A histidine at the end of a helix stood out in this site on a universal stress protein from Sandaracinus amylolyticus. Both chains of the starting antibody Fv reached it, the heavy chain (HC) from the helix side and the light chain (LC) from a neighbouring strand. Structures and effects on binding here are a prediction model's plausible estimates, and none was measured.

Target sequence: MYKHILAATDFSDLGDRALQKASELAIRLDAKLTFVHVMVSEESASPMYAQHEVRAHVKRLGERLPQHKDVQVELEVRVGDAPTEILAAAEAHDADLIVIATRGERGFAEWLLGSTAERVVRNARRDVLIVT

Starting Fv: VH: DVQLQESGPSLVKPSQTLSLTCSVTGDSISSGYLSWIRKFPGNRLEYMGYVSQGGSPYYNPSLKSRISITRDTSKNQYYLDLNSVTTEDTATYYCANRTFDYWGQGTLVTVSA VL: DIVLTQSPATLSVTPGNSVSLSCRASQSVYNNLHWYQQKSHESPRLLIKAVSSLLSGIPSRFSGSGSGTDFTLSINSVETEDFGMYFCQQSILKPKTFGGGTKLEIK

In silico complex, binder last:
Amino acid sequence: MYKHILAATDFSDLGDRALQKASELAIRLDAKLTFVHVMVSEESASPMYAQHEVRAHVKRLGERLPQHKDVQVELEVRVGDAPTEILAAAEAHDADLIVIATRGERGFAEWLLGSTAERVVRNARRDVLIVT
Amino acid sequence: DVQLQESGPSLVKPSQTLSLTCSVTGDSISSGYLSWIRKFPGNRLEYMGYVSQGGSPYYNPSLKSRISITRDTSKNQYYLDLNSVTTEDTATYYCANRTFDYWGQGTLVTVSA
Amino acid sequence: DIVLTQSPATLSVTPGNSVSLSCRASQSVYNNLHWYQQKSHESPRLLIKAVSSLLSGIPSRFSGSGSGTDFTLSINSVETEDFGMYFCQQSILKPKTFGGGTKLEIK
Repeated sequence: MYKHILAATDFSDLGDRALQKASELAIRLDAKLTFVHVMVSEESASPMYAQHEVRAHVKRLGERLPQHKDVQVELEVRVGDAPTEILAAAEAHDADLIVIATRGERGFAEWLLGSTAERVVRNARRDVLIVT
Repeated sequence: DVQLQESGPSLVKPSQTLSLTCSVTGDSISSGYLSWIRKFPGNRLEYMGYVSQGGSPYYNPSLKSRISITRDTSKNQYYLDLNSVTTEDTATYYCANRTFDYWGQGTLVTVSA
Repeated sequence: DIVLTQSPATLSVTPGNSVSLSCRASQSVYNNLHWYQQKSHESPRLLIKAVSSLLSGIPSRFSGSGSGTDFTLSINSVETEDFGMYFCQQSILKPKTFGGGTKLEIK
């Protein structure tokens, strides 16, 4: 089934539920799992400050790891435009499933997707699981 | 069954480019994603990088401007180029799949004048 | 880079005795720690993934334990075929890194 699952979070409650769902799938499918967070690029930020922020976000991703001992997870922090970097990470990891969250607040017969989720779905060319 | 095999020169002079090929045969479950690893004298292993199925490489920052990893999908071959070598690049070079459960047999490359 | 420090560098053992090999990480790798065996003139062989999960075909005398930064590979009743190099490796962050290895040799 799926062998390489990539899950992205913005550390919101919904984003963290995406990580949890991806973890449940990876455990059940014996799949490899990558957690990704995309942070905003600072044009003039020094390399030292950027490295510090990356380490902080890597730690935040690590705090969301599943407690199950049999799942292999890689953590990755990328810098840039969130949907662009999520798609690039999926390509670089050969992910066959992307798991992301969005806000779906409308109660009538339409889906309300955030701009990141919409752009990922439109351009992924692979399966995408939207966690609501 | 998957088989990986490294090939290339066993001796390279300093300042030259080390070029190796990994040929993949058999059922390739993780095809398109291949890593290069090297083992120095003294048994230290170093992960060098990979190339994805789509051709996206990752390079260990320790090798950054010197390394290139590419793939020819029509030949099911993967290539390692390491530029400006020194005697410190003498090692046994391996290719391996993503999960490191399939490795090539390794090829010793000596960098010597 | 995450540094993995293996100890001891060499471990001499009489077949039939049990041993433990240590791997310590410079920062938490959580459960993303794997063990490999490499015999002379062979390629590395994956023994244990994710701390404690033995690969198919690996003898049950091998076991792994630990978490976070401290990990142990245990071999109960060492056999003559077990002599060689043992490496730990982390997969939590790029670049993936290996420990310096422990040589298991006959006493």

Numbering runs sequentially along each chain, and residues without an HC or LC label belong to the target. The histidine, H93, formed hydrogen bonds with HC R98 and LC K94. The HC also covered A92 and D94, while the LC followed the loop around D70 into the strand from V73 to E76. This design was the first to serve as the current lead.

## Candidate 1: serines in CDR-H2

HC S52->W and HC S56->F together made predicted binding much weaker. Both serines had rested against A92 on the helix, and with the aromatic replacements the model could not place the antibody reliably. The rings may have needed more room than the helix allowed, though neither edit was tested alone.

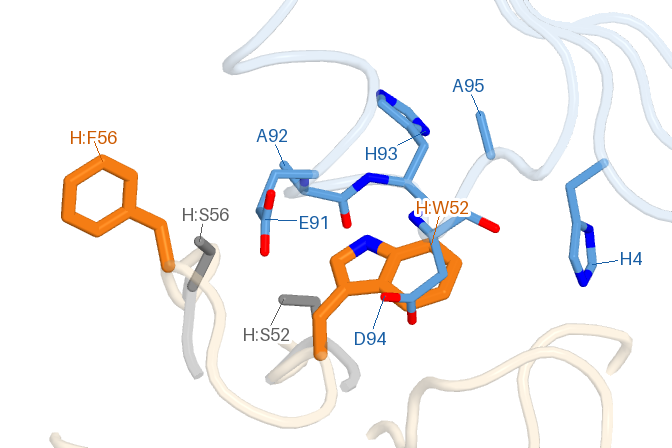
HC S52->W and HC S56->F are laid onto the earlier pose near target E91, A92 and H93, with old side chains gray, new ones orange and target residues blue. Here and below, any dashes link polar atoms that lie close in one sampled model; a bond that most other predictions lack is treated as absent in the text.

## Candidate 2: CDR-H2 and CDR-L1

The pair HC Q53->R and LC N32->S was predicted to be harmless, with no clear gain. HC position 53 bonded to D94 through its backbone, which arginine could do as well as glutamine. The serine preserved the asparagine's hydrogen bond to the V73 backbone, and HC Y33 gained contact with H93. The current lead stayed.

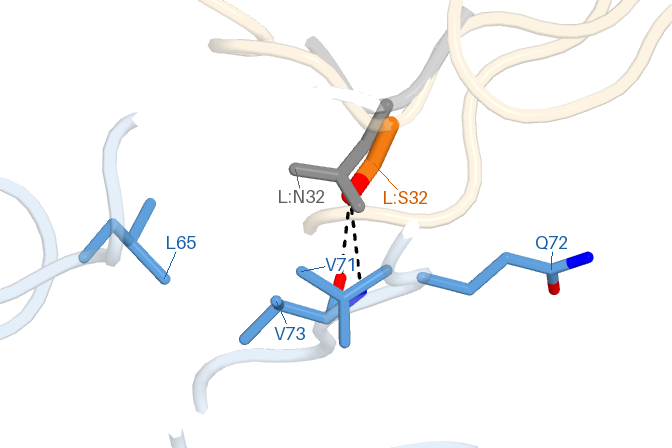
LC N32->S is shown beside target V71, Q72 and V73.

## Candidate 3: CDR-H2 and CDR-L3

With HC Y50->R and LC L93->W, predicted affinity fell sharply. The tyrosine had hydrogen-bonded to the A92 backbone, and the leucine had nestled against the nonpolar V58 and L75. No dependable binding arrangement emerged for the candidate. A new charge beside the helix or an oversized ring on the nonpolar patch could each have been responsible.

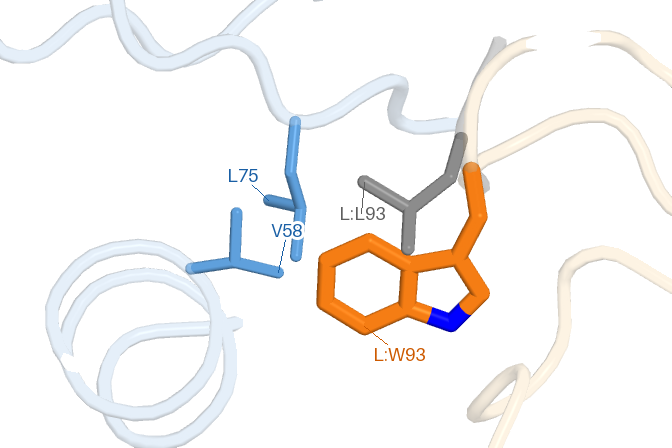
LC L93->W is laid onto the earlier pose with target V58 and L75.

## Candidate 4: tryptophans in CDR-H1 and CDR-L1

HC I29->W and LC N32->W sent computed binding far down, and the position of the Fv became uncertain. The isoleucine had made no consistent target contact, whereas the asparagine had bonded to the V73 backbone. Serine had kept that bond, so tryptophan was perhaps too bulky there, but the HC edit might equally have distorted its own loop.

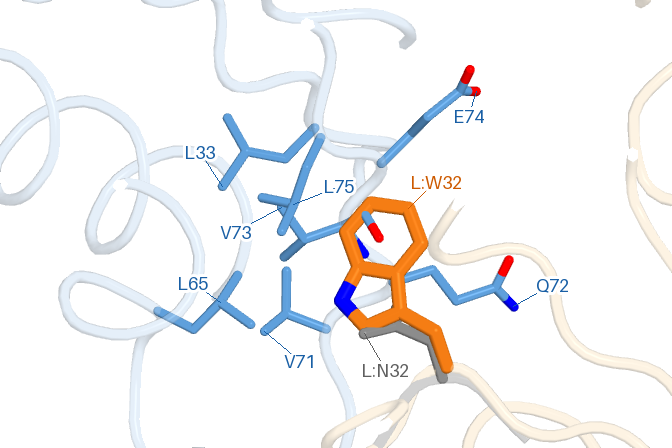
LC N32->W is laid onto the earlier pose near target V71, Q72, V73 and L75.

## Candidate 5: the LC framework

LC K49->Y alone was predicted to be very harmful. The lysine had only grazed Q72, yet the tyrosine variant found no convincing placement. So faint a contact did not explain the loss. The positive charge may have suited the acidic surroundings near D70, or the lysine may have supported nearby antibody loops.

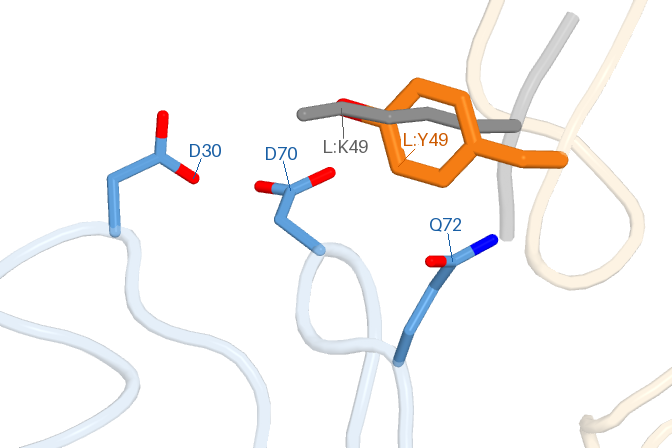
LC K49->Y is shown with target D30, D70 and Q72.

## Candidate 6: CDR-L1 and CDR-L3

Predicted binding was far weaker after LC N32->T and LC I92->R. The asparagine had bonded to the V73 backbone, while the isoleucine had paired its backbone with that of L75 and leaned on the same residue. The model no longer settled on a complex. Arginine seemed a poor match for this nonpolar spot, although the branched threonine could also have interfered.

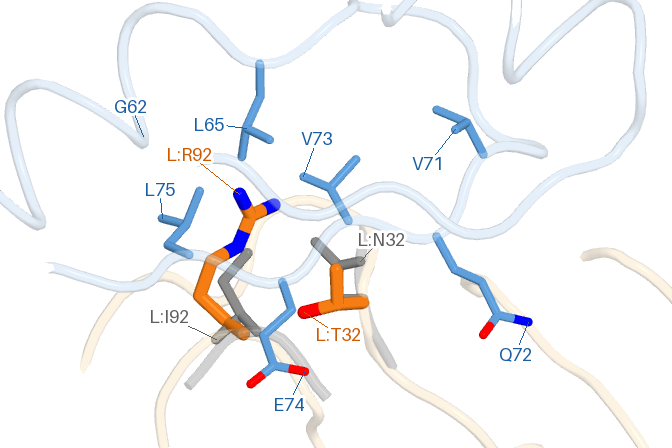
LC N32->T and LC I92->R are laid onto the earlier pose along target V71 to L75.

## Candidate 7: shorter side chains in CDR-L3

LC I92->V with LC K94->S brought a large fall in predicted affinity and left no trustworthy pose. Valine offered less nonpolar surface to L75. Serine had neither the charge nor the reach of the lysine, which had formed salt bridges with E74 and E76 and a hydrogen bond with H93. Losing the lysine was the likelier cause, but the edits were not separated.

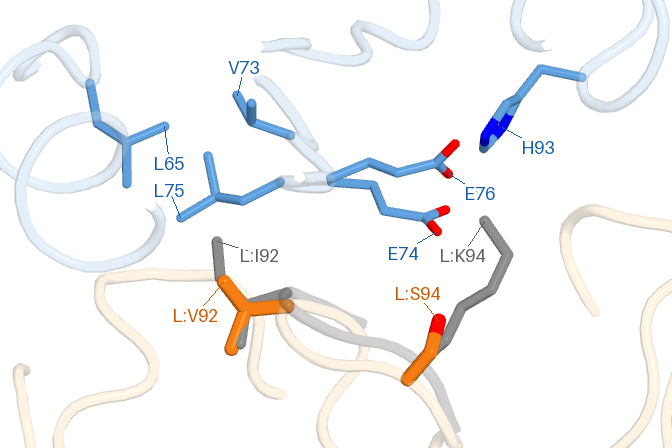
LC I92->V and LC K94->S are laid onto the earlier pose near target E74, L75, E76 and H93.

## Candidate 8: lysines in CDR-H2 and CDR-L1

HC Q53->K and LC N31->K made predicted binding stronger. The LC asparagine had merely brushed H68 and K69. Its replacement lay along D70, V71 and Q72, forming a salt bridge with D70 and a backbone-to-backbone hydrogen bond with V71. The HC lysine gave up the glutamine's backbone bond to D94 and only skimmed E91.

The whole Fv shifted. HC S52 and HC G54 gained hydrogen bonds to E91, and HC Y33 met A92. HC Y50 lost its bond to the A92 backbone, while HC R98 lost its contact against H4 and its bond to the H93 backbone. The contacts suggested a larger role for the LC lysine, though this pair could not establish it. Both edits entered the current lead.

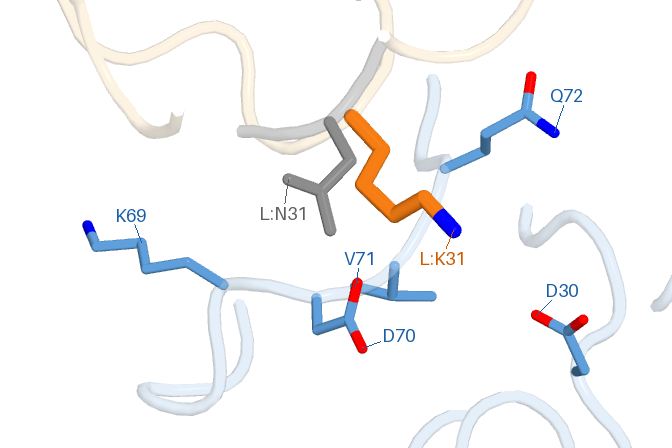
LC N31->K is shown near target D70, V71 and Q72, with the old binder laid onto the new pose.

## Candidate 9: LC position 96

Computed binding went up with LC K96->Y. The lysine, in CDR-L3, had made no lasting contact with the target. Tyrosine lay against E74 and hydrogen-bonded to it, and LC K94 regained a salt bridge with that glutamate. A rigid ring probably presented its hydrogen-bond donor more steadily than a flexible lysine could. The edit was carried forward in the current lead.

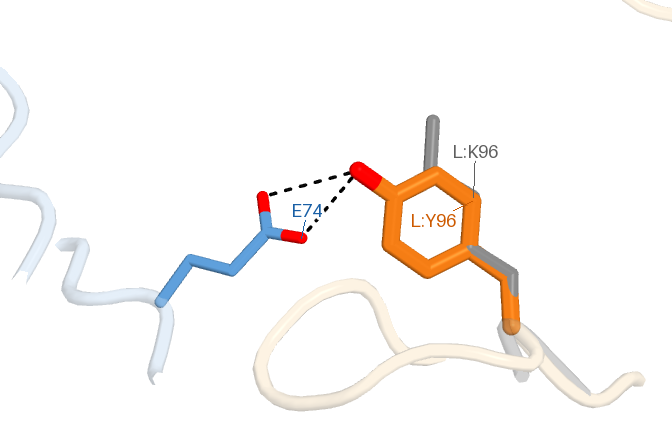
LC K96->Y is shown with target E74.

## Candidate 10: LC positions 93 and 96

Combining LC L93->W with LC Y96->N was predicted to do severe harm. The edits replaced the leucine against V58 and L75 and the tyrosine against E74, and the complex could not be modelled with confidence. Tryptophan at LC position 93 had now accompanied such a result twice, but never alone, and asparagine may simply have been too short to reach E74.

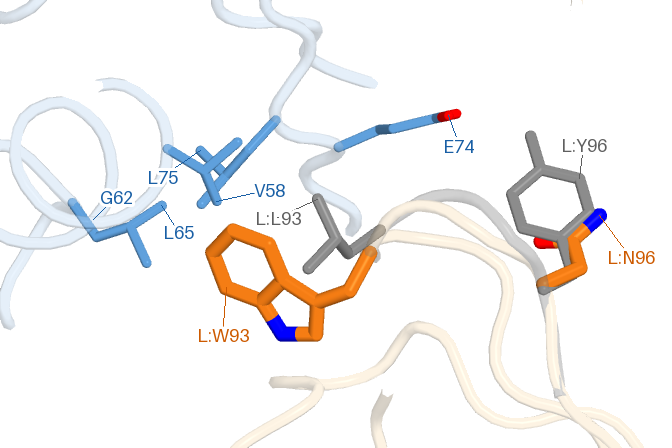
LC L93->W and LC Y96->N are laid onto the earlier pose near target V58, E74 and L75.

## Candidate 11: glycine in CDR-L3

After LC Y96->G, predicted affinity dropped steeply. Glycine kept none of the tyrosine's contact with E74, and the salt bridges from LC K94 to E74 and from HC R98 to D94 also disappeared. Losses on both chains suggested that the ring helped organize the wider interface, or that glycine loosened the loop. The tyrosine stayed.

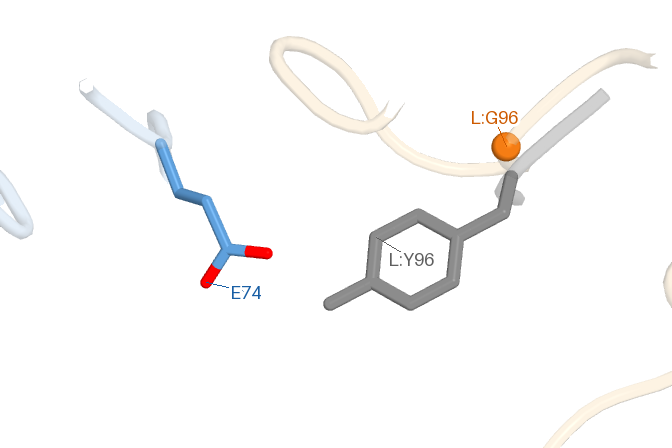
LC Y96->G is shown with target E74.

## Candidate 12: leucine in CDR-L1

LC Y30->L weakened predicted binding. In the current lead, the tyrosine spread across L65, P66, K69, V71 and V73, with hydrogen bonds to K69 and the P66 backbone. Leucine retained only the nonpolar contacts with L65 and V73. Its neighbours slipped too: LC K31 lost its backbone bond to V71 and its contact with Q72, and LC N32 no longer pressed against V73.

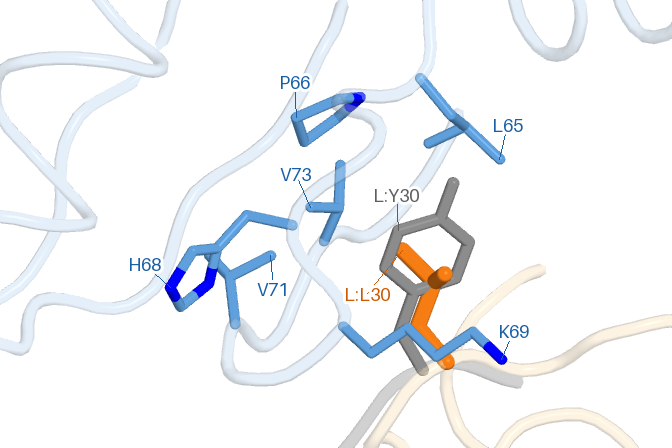
LC Y30->L is shown among target L65, P66, K69, V71 and V73.

## Candidate 13: nonpolar residues in CDR-H2

Computed binding went down with HC S52->V and HC S56->M. Valine still touched A92 and methionine found A88, but the serines' hydrogen bonds, to E91 and R78 respectively, were gone. Small hydroxyl groups apparently served this charged surface better than added nonpolar bulk, although the share of each edit remained unknown.

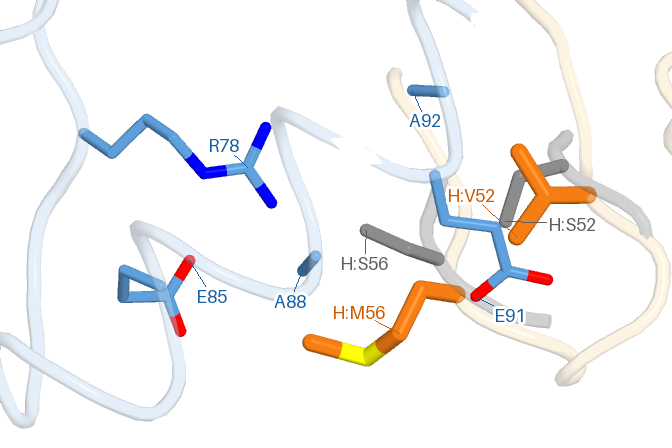
HC S52->V and HC S56->M are shown near target R78, A88, E91 and A92.

## Candidate 14: isoleucine in CDR-L1

LC Y30->I was predicted to be harmful. Of the tyrosine's partners, isoleucine reached only L65. The backbone bond between LC K31 and V71 was lost again, as was the contact of LC I92 with V73. Taken with the leucine result, this implied that the target loop favored a broad ring with a polar tip over a purely aliphatic side chain.

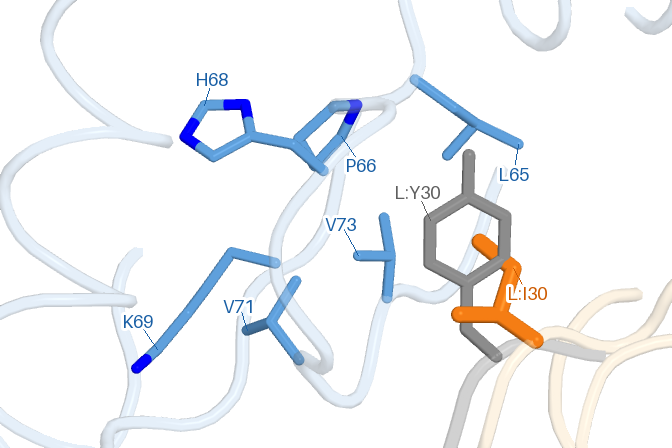
LC Y30->I is shown among target L65, P66, K69, V71 and V73.

## Candidate 15: CDR-H1 and CDR-H3

HC G32->R and HC R98->Y lowered predicted affinity greatly. HC R98 had rested on H93 and formed a salt bridge with D94, despite lying near the like charge of K32. Tyrosine made only glancing contact with K32. The new arginine, replacing a glycine at the fringe of the interface, took over the D94 salt bridge, but HC S56 lost its bond to R78. Supplying the charge from another loop evidently did not compensate for the combined disruption.

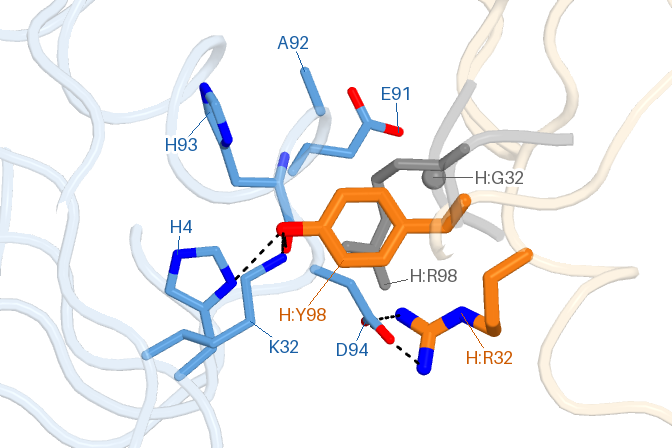
HC G32->R and HC R98->Y are shown near target K32, H93 and D94.

## Candidate 16: LC position 31

The reversion LC K31->N left predicted binding much weaker. Asparagine bonded to the K69 backbone in place of the lysine's contacts with D70, V71 and Q72. The Fv shifted and recovered bonds seen at the start, from HC Y50 to A92, HC position 53 to D94 and HC R98 to H4. Meanwhile, HC S52 lost E91 and A92, and HC Y33 lost A92. Because HC K53 remained, this candidate isolated LC K31 as a support of the current lead's pose.

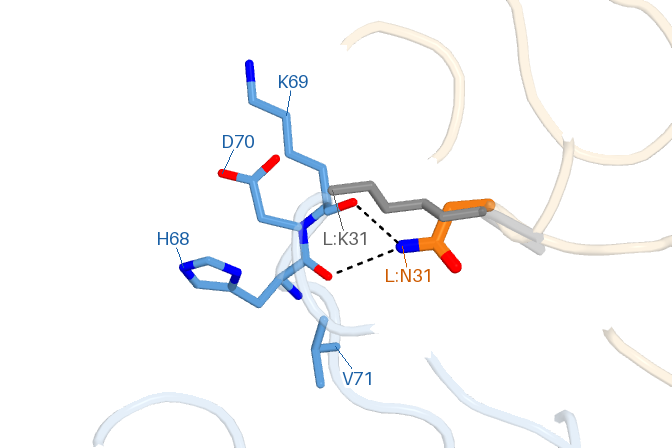
LC K31->N is shown near target K69, D70 and V71, with the old binder laid onto the new pose.

## What the predictions favored

The best design overall was candidate 9, carrying HC Q53->K, LC N31->K and LC K96->Y. Its interface was modelled confidently, and its predicted binding was far stronger than that of the starting Fv.

Final Fv: VH: DVQLQESGPSLVKPSQTLSLTCSVTGDSISSGYLSWIRKFPGNRLEYMGYVSKGGSPYYNPSLKSRISITRDTSKNQYYLDLNSVTTEDTATYYCANRTFDYWGQGTLVTVSA VL: DIVLTQSPATLSVTPGNSVSLSCRASQSVYKNLHWYQQKSHESPRLLIKAVSSLLSGIPSRFSGSGSGTDFTLSINSVETEDFGMYFCQQSILKPYTFGGGTKLEIK

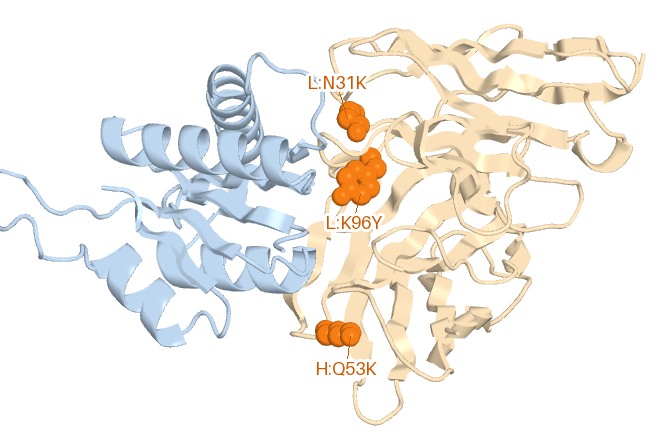
The whole final complex is shown with the target pale blue, the binder pale orange and side chains that differ from the start as orange spheres.

The predictions most clearly favored three LC side chains, each tested alone: a lysine at position 31 for D70, a tyrosine at 96 for E74, and a tyrosine at 30 across the loop from L65 to V71. Lysine at LC position 49 was also preferred to tyrosine, for reasons the contacts left open.

Paired edits gave less certain guidance. Along the strand, the model favored a small polar residue at LC 32 for the V73 backbone, aliphatic residues at LC 92 and 93 for V73, L75 and V58, and a lysine at LC 94 for E74 and E76. On the HC, it favored serines at 52 and 56 for E91 and R78, and an arginine at 98 for H93 and D94. HC K53 had no demonstrated benefit of its own.

The predictions argued against crowding the helix or strand with large rings, stripping positive charge from beside the acidic residues, and trading hydrogen-bonding side chains for purely nonpolar ones.